# Reshaping a minibinder against a bacterial GIY-YIG protein

The surface in question, on a bacterial GIY-YIG domain-containing protein, is built from helices, a little strand and the loops around them. It mixes aromatic and aliphatic side chains with charged ones, including glutamates, lysines and an arginine.

The target sequence: MAQREVFQPAVYIMANHKSGTIYIGVTSNLPQRVGQHREGVIEGFTRRYGCKRLFCFELHGSMEQAILREKQLKTGNRARKTMLIEAENPEGRDLFHDIAV

The starting minibinder, 65 residues long: MVLFRSKNFLYVEFEKKGHWYAFAKMFLDGKWHYRLRSDDGPGRYVSKKEYLEFIEKHKDYIHLN

The two are predicted to dock like this:
């Protein structure tokens, strides 16, 4: 069983709409970080563009693996990122309730 | 403060006045890559100089040794 609330390395994608602005992030605590983005308590990019929906996430066994994956995603073209999201979450549902604590 | 370290990788995450920041370095393809995250933005890859300046700026919140 994973450690409760403490350590969950992940790459995640936030967006405002299905075809809208996306934010790719990495964290050691996915539920906490996504929750902060959704509540708007973090001033900046996600609040400014309203990227409060969790469209996609990948759990990793280490921060090194998560950061490497994030680098690969950011290096790829926009069409490839869009295809990944459409394959895993075609309806553009907010996945936060799947990871919420 | 969260700290993960190996021979070719360092990741640190720290809190400053209720906001979370992070920095990392990793050795890939024969060179070091440096990454910073301010509380309010996506992570970004930066020069070694910017990376070291960030660490010095937030020194009071970072405990590496």
């Amino acid at each position: 069983m994973a450690q409760r609330e403490v350590f969950q390395p992940a790459v995640y994608i936030m967006a405002n709409h299905k075809s809208g602005t996306i934010y790719i992030g990495v964290t050691s605590n996915l539920p906490q970080r996504v929750g902060q983005h959704r509540e708007g308590v973090i001033e900046g990019f996600t609040r400014r563009y309203g990227c409060k929906r969790l469209f996609c996430f990948e759990l990793h066994g280490s921060m090194e693996q998560a950061i490497l994956r994030e680098k690969q995603l950011k290096t790829g073209n926009r069409a490839r990122k869009t295809m990944l999201i459409e394959a895993e979450n075609p309806e553009g549902r907010d996945l936060f309730h799947d990871i919420a604590v | 403060m969260v700290l993960f370290r190996s021979k070719n990788f360092l990741y640190v995450e720290f809190e400053k006045k209720g906001h979370w920041y992070a920095f990392a370095k990793m050795f890939l393809d024969g060179k070091w890559h440096y990454r910073l995250r301010s509380d309010d933005g996506p992570g970004r890859y930066v020069s070694k100089k910017e990376y070291l300046e960030f660490i010095e700026k937030h020194k009071d919140y970072i405990h590496l040794n």

Every structure and binding effect described here came from a computer model's assessment of the interface, and none was measured. A script chose the mutations, and each variant was built on and compared with the best design so far, called the reference. The first reference was the starting design, which the model could not place reliably on the target.

## Met26Leu/Leu28Pro

The Met26Leu/Leu28Pro variant was predicted to bind less strongly than the reference. Both positions lay in the binder's third strand. Proline lacks the backbone NH used in strand pairing and may have disturbed the sheet, but neither mutation was tested alone, and neither design had dependable contacts to inspect.

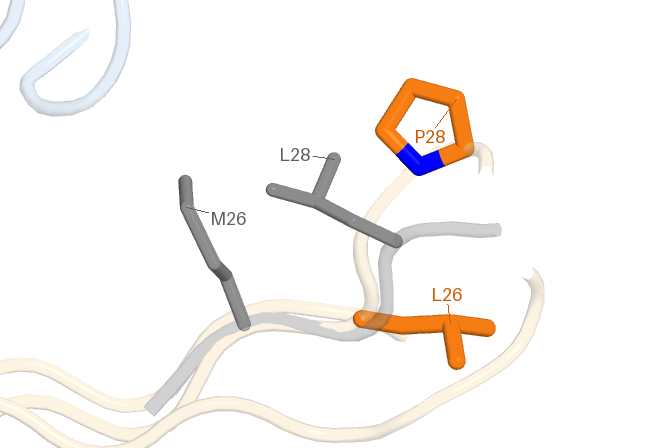
Met26Leu/Leu28Pro, with the old binder laid onto the new pose, old side chains gray and new ones orange; target residues, blue in close-ups, are too distant to appear here. Only one of the repeated predictions is pictured each time, with dashes for its possible hydrogen bonds; the discussion ignores those that don't recur across predictions.

## Glu13Met

According to the model, Glu13Met likely diminished binding. It replaced a carboxylate in the binder's second strand with a flexible, nonpolar side chain. The binding position remained uncertain, so no particular contact could explain the loss.

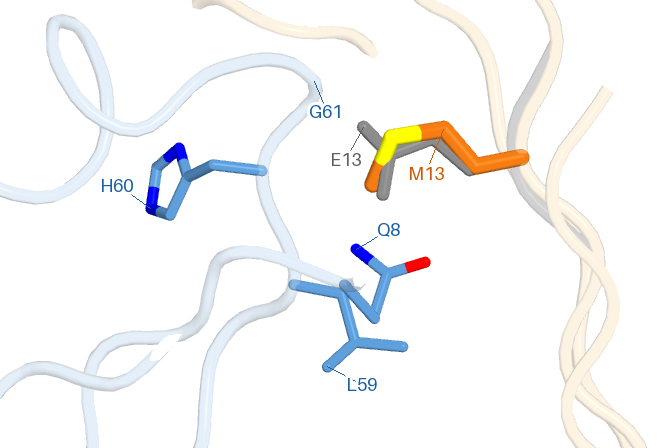
Glu13Met, with the old binder overlaid on the new pose, near target Gln8, Leu59, His60 and Gly61.

## Phe9Leu

Against the reference, the Phe9Leu variant lost on predicted affinity. This second-strand position stayed hydrophobic but gave up its aromatic ring. The ring's size or shape may have mattered, although there was no trustworthy complex in which to check.

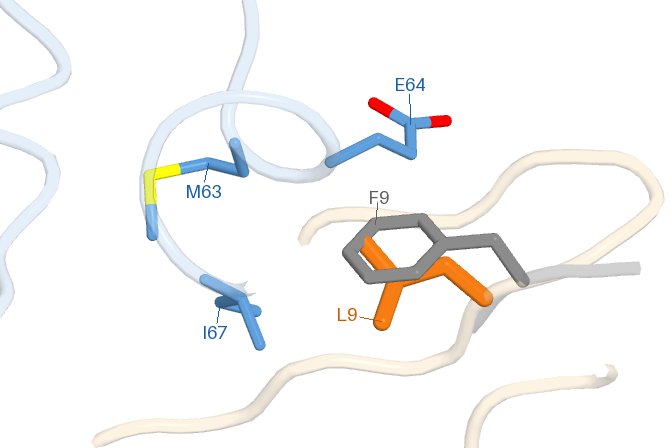
Phe9Leu beside target Met63, Glu64 and Ile67.

## Phe9Tyr/Asp40Asn

Phe9Tyr/Asp40Asn was expected to weaken the complex with the target. One mutation added a hydroxyl to the second-strand ring, and the other neutralized an acid in a binder loop. The binder still had no settled placement, leaving the cause open.

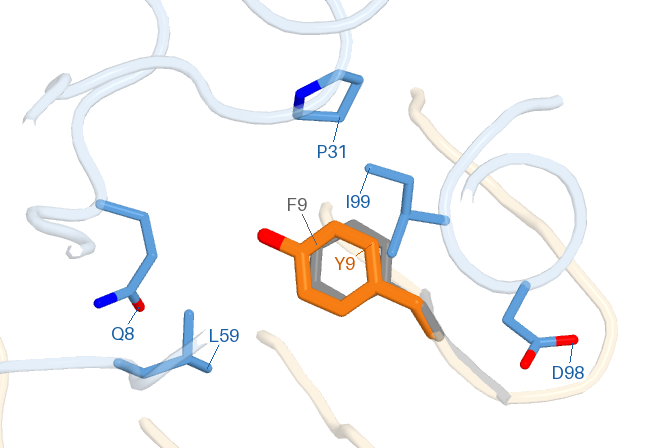
Phe9Tyr, with the old binder overlaid on the new pose, near target Gln8, Pro31, Leu59, Asp98 and Ile99.

## Phe9Asp/Asp39Gln

Against this target, Phe9Asp/Asp39Gln made for a worse predicted binder. The pair put a charge on the second strand and removed one from the loop. Aspartate generally suits strands poorly, but no reliable contacts showed which change was responsible.

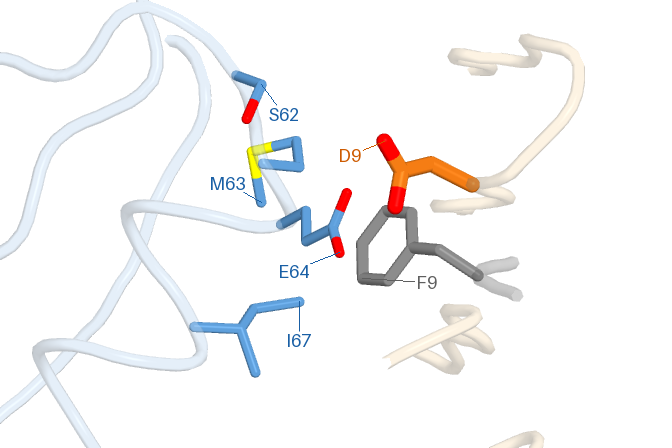
Phe9Asp beside target Ser62, Met63, Glu64 and Ile67.

## Glu13Lys/Asp40Phe

Compared with the reference, Glu13Lys/Asp40Phe was computed to be weaker. Reversing a strand charge while turning a loop acid into an aromatic residue did not give the binder a defined place on the target.

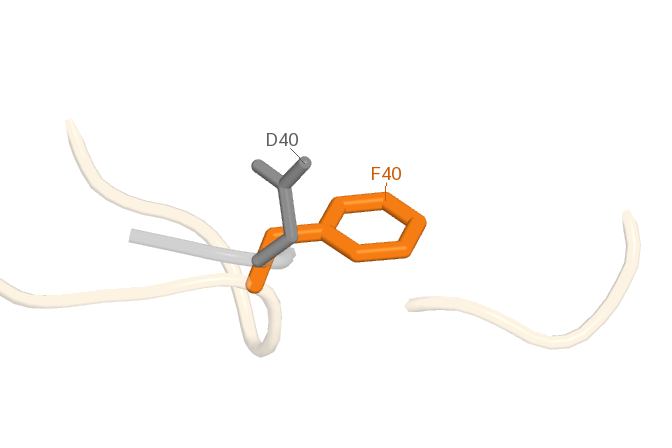
Asp40Phe, with the old binder overlaid on the new pose and no target residue close enough to draw.

## Phe9Tyr

The Phe9Tyr variant probably bound less strongly, in the model's estimate. Here the added hydroxyl was tested alone. Leucine had also lost at this position, suggesting a preference for phenylalanine itself, though the uncertain placement offered no structural reason.

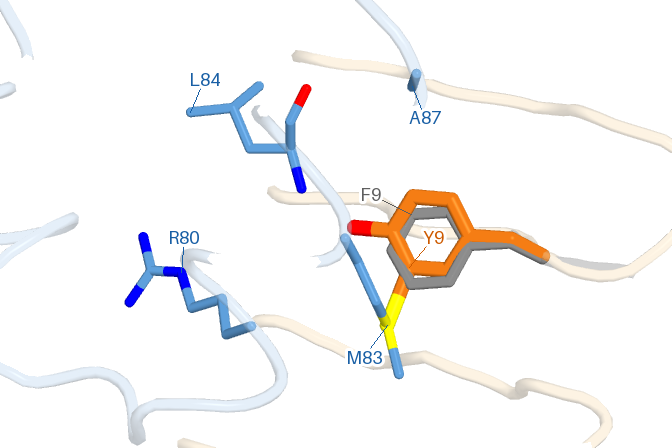
Phe9Tyr, with the old binder overlaid on the new pose, near target Arg80, Met83, Leu84 and Ala87.

## Phe4Gly/Leu28Trp

From what the model said, Phe4Gly/Leu28Trp likely had little effect on binding. The binder lost a ring from its first strand and gained a larger one on its third, without settling on the target. A tie was not enough to replace the reference.

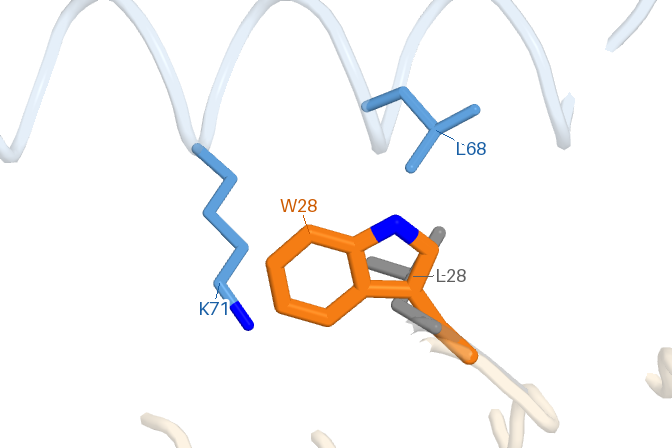
Leu28Trp beside target Leu68 and Lys71.

## Asp39Ile/Gly43Asp

The Asp39Ile/Gly43Asp variant roughly tied with the reference on predicted affinity. In effect, it moved a negative charge along the binder loop, added a branched hydrophobic residue and removed a flexible glycine. No convincing binding arrangement emerged, and the pair was dropped.

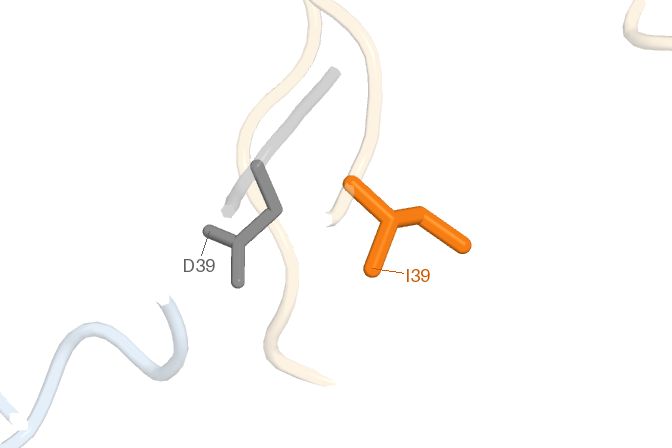
Asp39Ile, with the old binder overlaid on the new pose and no target residue within drawing distance.

## Tyr11Phe/Arg35Glu

Tyr11Phe/Arg35Glu was expected to leave the strength of the complex about unchanged. It removed a hydroxyl from the second strand and reversed a charge on the fourth. A tie between two poorly placed binders said little about either position, and the starting design remained the reference.

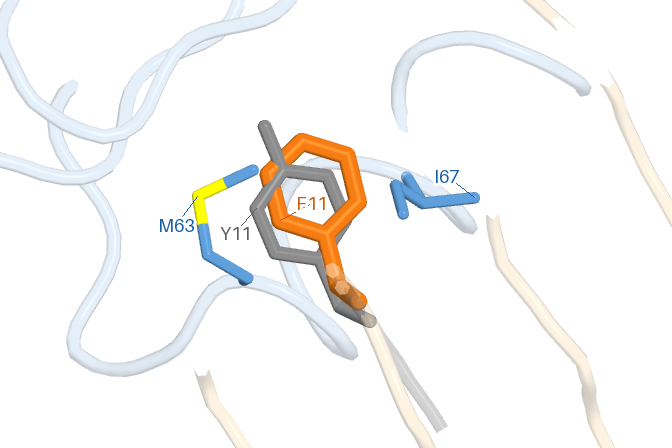
Tyr11Phe beside target Met63 and Ile67.

## Pro42Ile

Pro42Ile made for a better predicted binder against the target. Where the proline design had lacked a clear position, the new isoleucine in the binder loop rested against target Tyr23 and Phe45.

A branched hydrocarbon is a natural partner for aromatic rings, so burying this patch plausibly anchored the binder. Releasing proline's constraint on the backbone may also have helped. This variant became the reference.

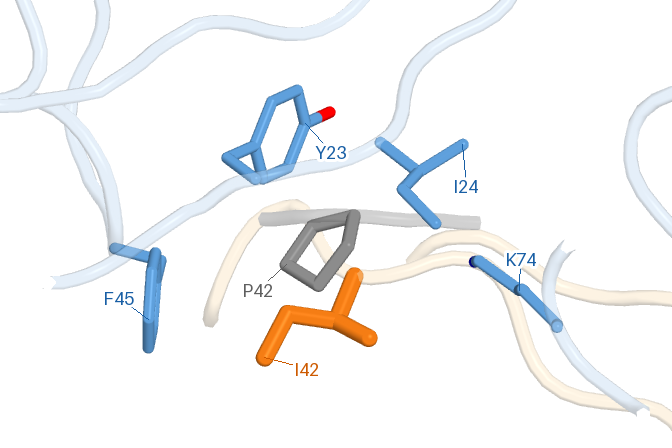
Pro42Ile among target Tyr23, Ile24, Phe45 and Lys74.

## Gly41Phe/Tyr45Glu

Next to the new reference, Gly41Phe/Tyr45Glu was modelled as weaker. In the binder loop, Gly41 had made a backbone hydrogen bond to target Tyr23, which the phenylalanine only grazed. Binder Tyr45 had lain against target Lys71, and the glutamate formed a salt bridge with that lysine instead.

Other contacts changed too: binder Glu13 lost its salt bridge to target Arg33, and binder Arg35 came near the like-charged target Lys71. The new pairings apparently did not repay the losses, though the two mutations could not be judged separately.

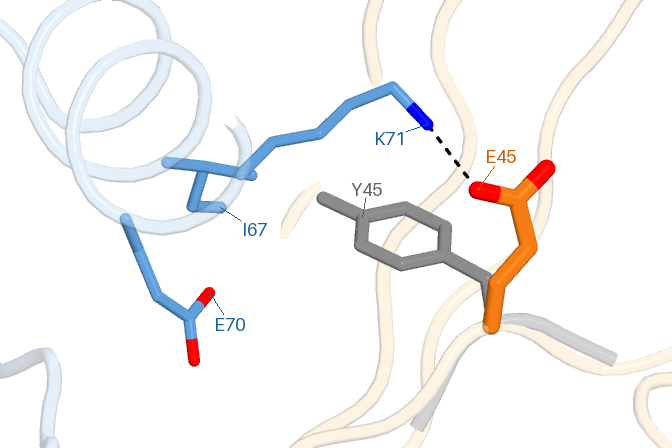
Tyr45Glu beside target Ile67, Glu70 and Lys71.

## Asp39Trp/Gly41Lys

The Asp39Trp/Gly41Lys variant was predicted to bind far more strongly. Binder Asp39 had only brushed target Glu43 and Gly44, whereas the tryptophan packed against target Val41 and made a backbone hydrogen bond to target Arg33. At binder position 41, the backbone hydrogen bond switched from target Tyr23 to that same arginine.

The whole binder shifted. Its Val2 and Tyr11 met target Phe7, and its Glu13 traded the salt bridge with target Arg33 for a hydrogen bond to target Ser28. Binder Phe4 left target Ser28 and Met63.

Replacing a barely engaged acid with a broad nonpolar ring may have helped, but the gain belonged to the pair and the accompanying rearrangement. Both mutations were carried forward.

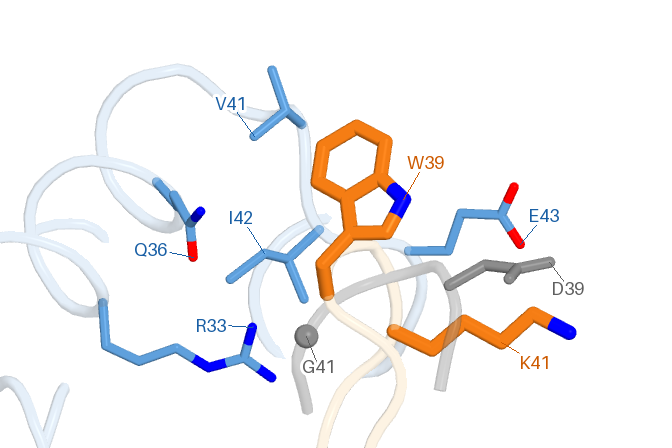
Asp39Trp/Gly41Lys, with the old binder overlaid on the new pose, near target Arg33, Gln36, Val41, Ile42 and Glu43.

## Arg35Gln

By the model's account, Arg35Gln likely diminished binding a great deal. Arg35, on the binder's fourth strand, had formed a salt bridge with target Glu70. The shorter, neutral glutamine leaned on target Ile67 instead, and binder His33 lost both its hydrogen bond and its packing with target Lys71.

Binder Arg37 picked up a salt bridge to target Glu70 without rescuing the variant, which suggested that the location of the pairing mattered. The earlier tie involving Arg35Glu had come before the binder had a defined interface to lose.

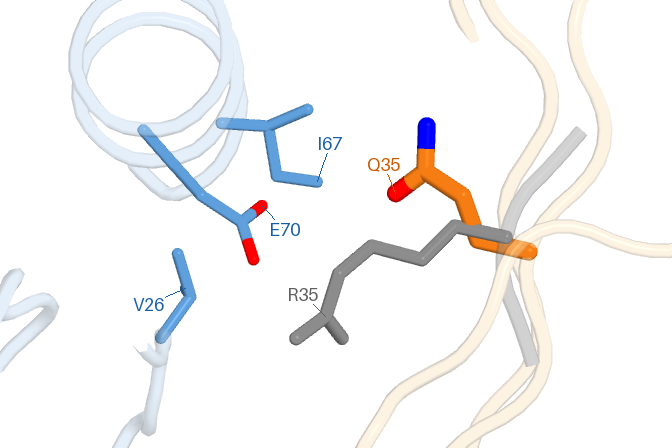
Arg35Gln beside target Val26, Ile67 and Glu70.

## Glu15Gln/Ile42Leu

Against the reference, the Glu15Gln/Ile42Leu variant won on predicted affinity. Position 15, in the binder's second strand, had no consistent target contact before or after. Binder Ile42 had touched target Tyr23, Gly44 and Phe45 and shared a backbone hydrogen bond with target Glu43. Leucine kept both aromatic partners and exchanged the others for target Ile42 and Thr46, while binder Gly43 gained a backbone hydrogen bond to target Tyr23.

Leucine branches farther from the backbone and may have fitted this patch better, though an indirect contribution from Glu15Gln could not be excluded. Both joined the reference.

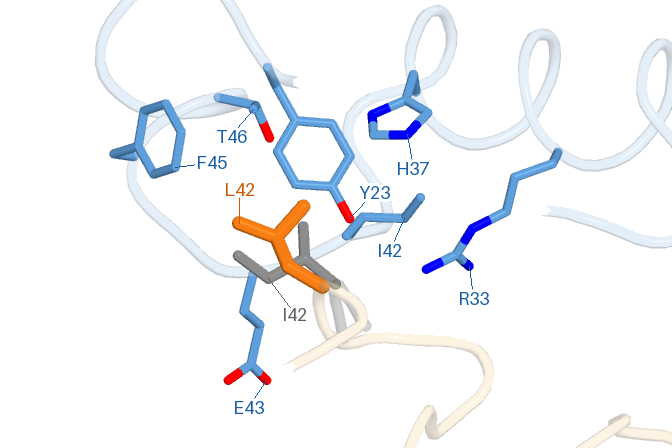
Binder Ile42Leu among target Tyr23, Arg33, His37, Ile42, Glu43, Phe45 and Thr46.

## Arg37Met/Asp40Glu

Arg37Met/Asp40Glu was expected to weaken the complex severely. Both original residues had sat near like charges: fourth-strand Arg37 by target Arg33, and loop Asp40 by target Glu43. Yet the binder's arginine also packed against its neighbor, and the aspartate was hydrogen-bonded to its own, backbone to backbone.

After the mutations, the model could no longer place the binder with confidence. One or both of these seemingly awkward residues may have been supporting the interface.

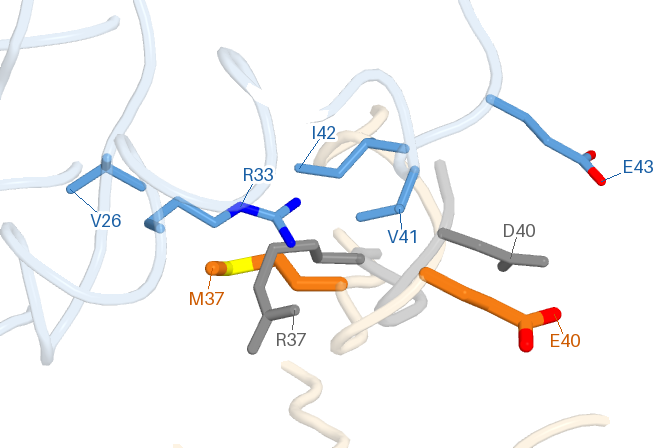
Arg37Met/Asp40Glu near target Val26, Arg33, Val41, Ile42 and Glu43.

## Glu13Met/Arg35Lys

Glu13Met/Arg35Lys made for a much worse binder in the prediction. Binder Glu13 had hydrogen-bonded to target Ser28, while binder Arg35 had lain against target Val26 and paired with target Glu70. The variant had no dependable placement.

Methionine cannot reproduce a carboxylate's hydrogen bonding, and lysine keeps arginine's charge without its reach or flat, multi-donor tip. Either change could have caused the loss.

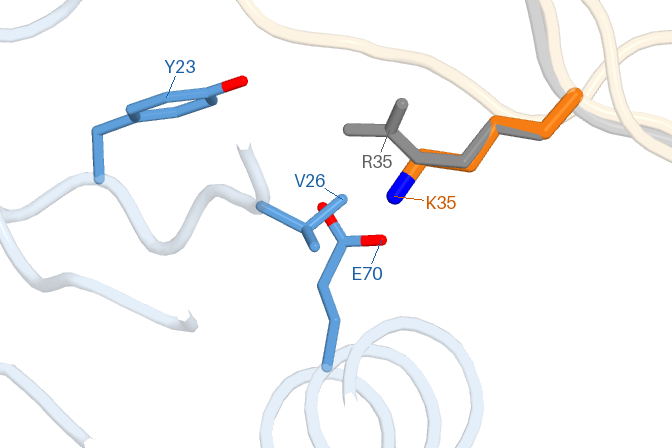
Arg35Lys, with the variant overlaid on the earlier pose, near target Tyr23, Val26 and Glu70.

## Tyr45Lys

Set against the reference, Tyr45Lys was computed to be far weaker. The binder's loop tyrosine had hydrogen-bonded to target Glu70 and rested on both that residue and target Lys71. With lysine, the binding arrangement became uncertain.

A positive charge might look attractive beside a glutamate, but the target also carried lysines there. Losing the ring and its hydroxyl probably cost more than a charge could return.

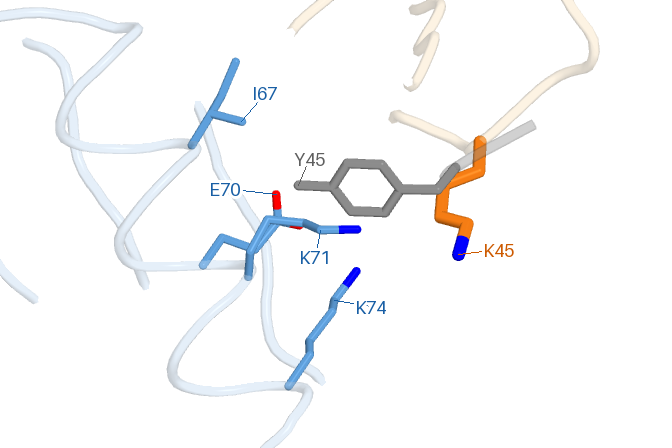
Tyr45Lys beside target Ile67, Glu70, Lys71 and Lys74.

## Asp40Met/Tyr45Gln

The Asp40Met/Tyr45Gln variant was predicted to bind much less strongly. It altered the loop residue whose backbone bonded to target Glu43, along with the tyrosine covering target Glu70 and Lys71, and no reliable complex remained. Glutamine can form hydrogen bonds but offers no ring, consistent with a need for aromatic packing at binder position 45, although Asp40Met may have contributed.

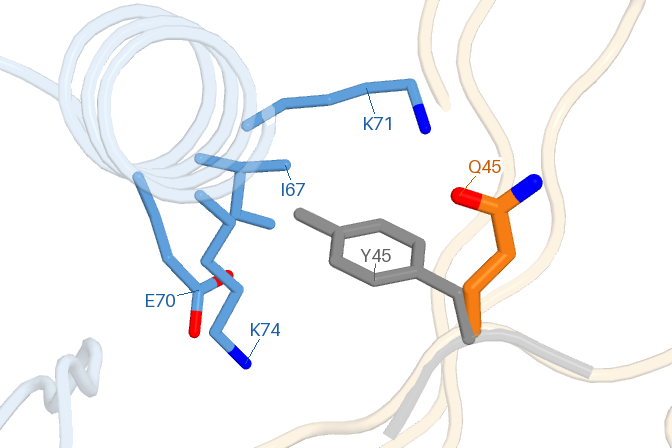
Tyr45Gln, with the variant overlaid on the earlier pose, near target Ile67, Glu70, Lys71 and Lys74.

## Glu15Gln/Asp39Trp/Gly41Lys/Pro42Leu: the overall best

The best design carried these four changes from the start. It was predicted to bind far better than the starting design, through a confidently modelled interface.

Its sequence: MVLFRSKNFLYVEFQKKGHWYAFAKMFLDGKWHYRLRSWDKLGRYVSKKEYLEFIEKHKDYIHLN

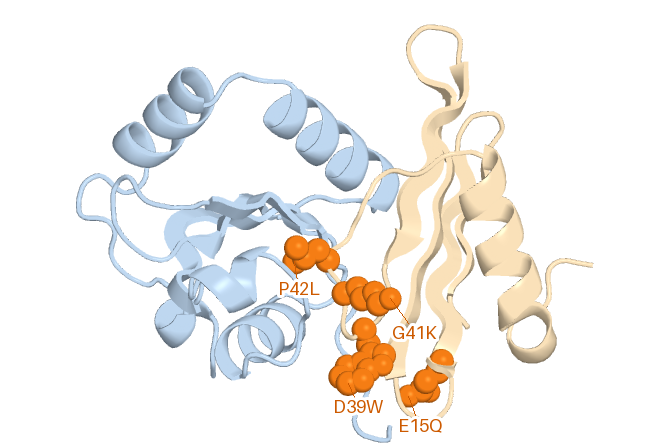
The whole final complex, with the target pale blue, the binder pale orange and the Glu15Gln/Asp39Trp/Gly41Lys/Pro42Leu side chains as orange spheres.

## What this target wants from a binder

The predictions favored a loop with hydrophobic anchors: a branched aliphatic residue at binder position 42 against target Tyr23 and Phe45, and, as part of a successful pair, tryptophan at 39 against target Val41. Backbone hydrogen bonds tied this loop to target Tyr23, Arg33 and Glu43.

Alongside it, the favored design presented a largely nonpolar patch of sheet. Binder Val2, Phe4 and Tyr11 covered target Phe7, while binder Phe9, Tyr11, Met26 and Leu28 lined the target's helical Met63, Ile67 and Leu68. Those roles rested on modelled contacts, since none of these positions was mutated once the binder had settled.

The clearest preferences were for arginine at binder position 35 and tyrosine at 45, both engaging target Glu70, where single replacements brought large predicted losses. Paired mutations gave less direct support for keeping binder Glu13, Arg37 and Asp40. Overall, the predictions favored avoiding proline at binder position 42, a neutral amide at 35 and ringless polar side chains at 45, and checking what else a residue contributes before removing it to relieve a charge clash.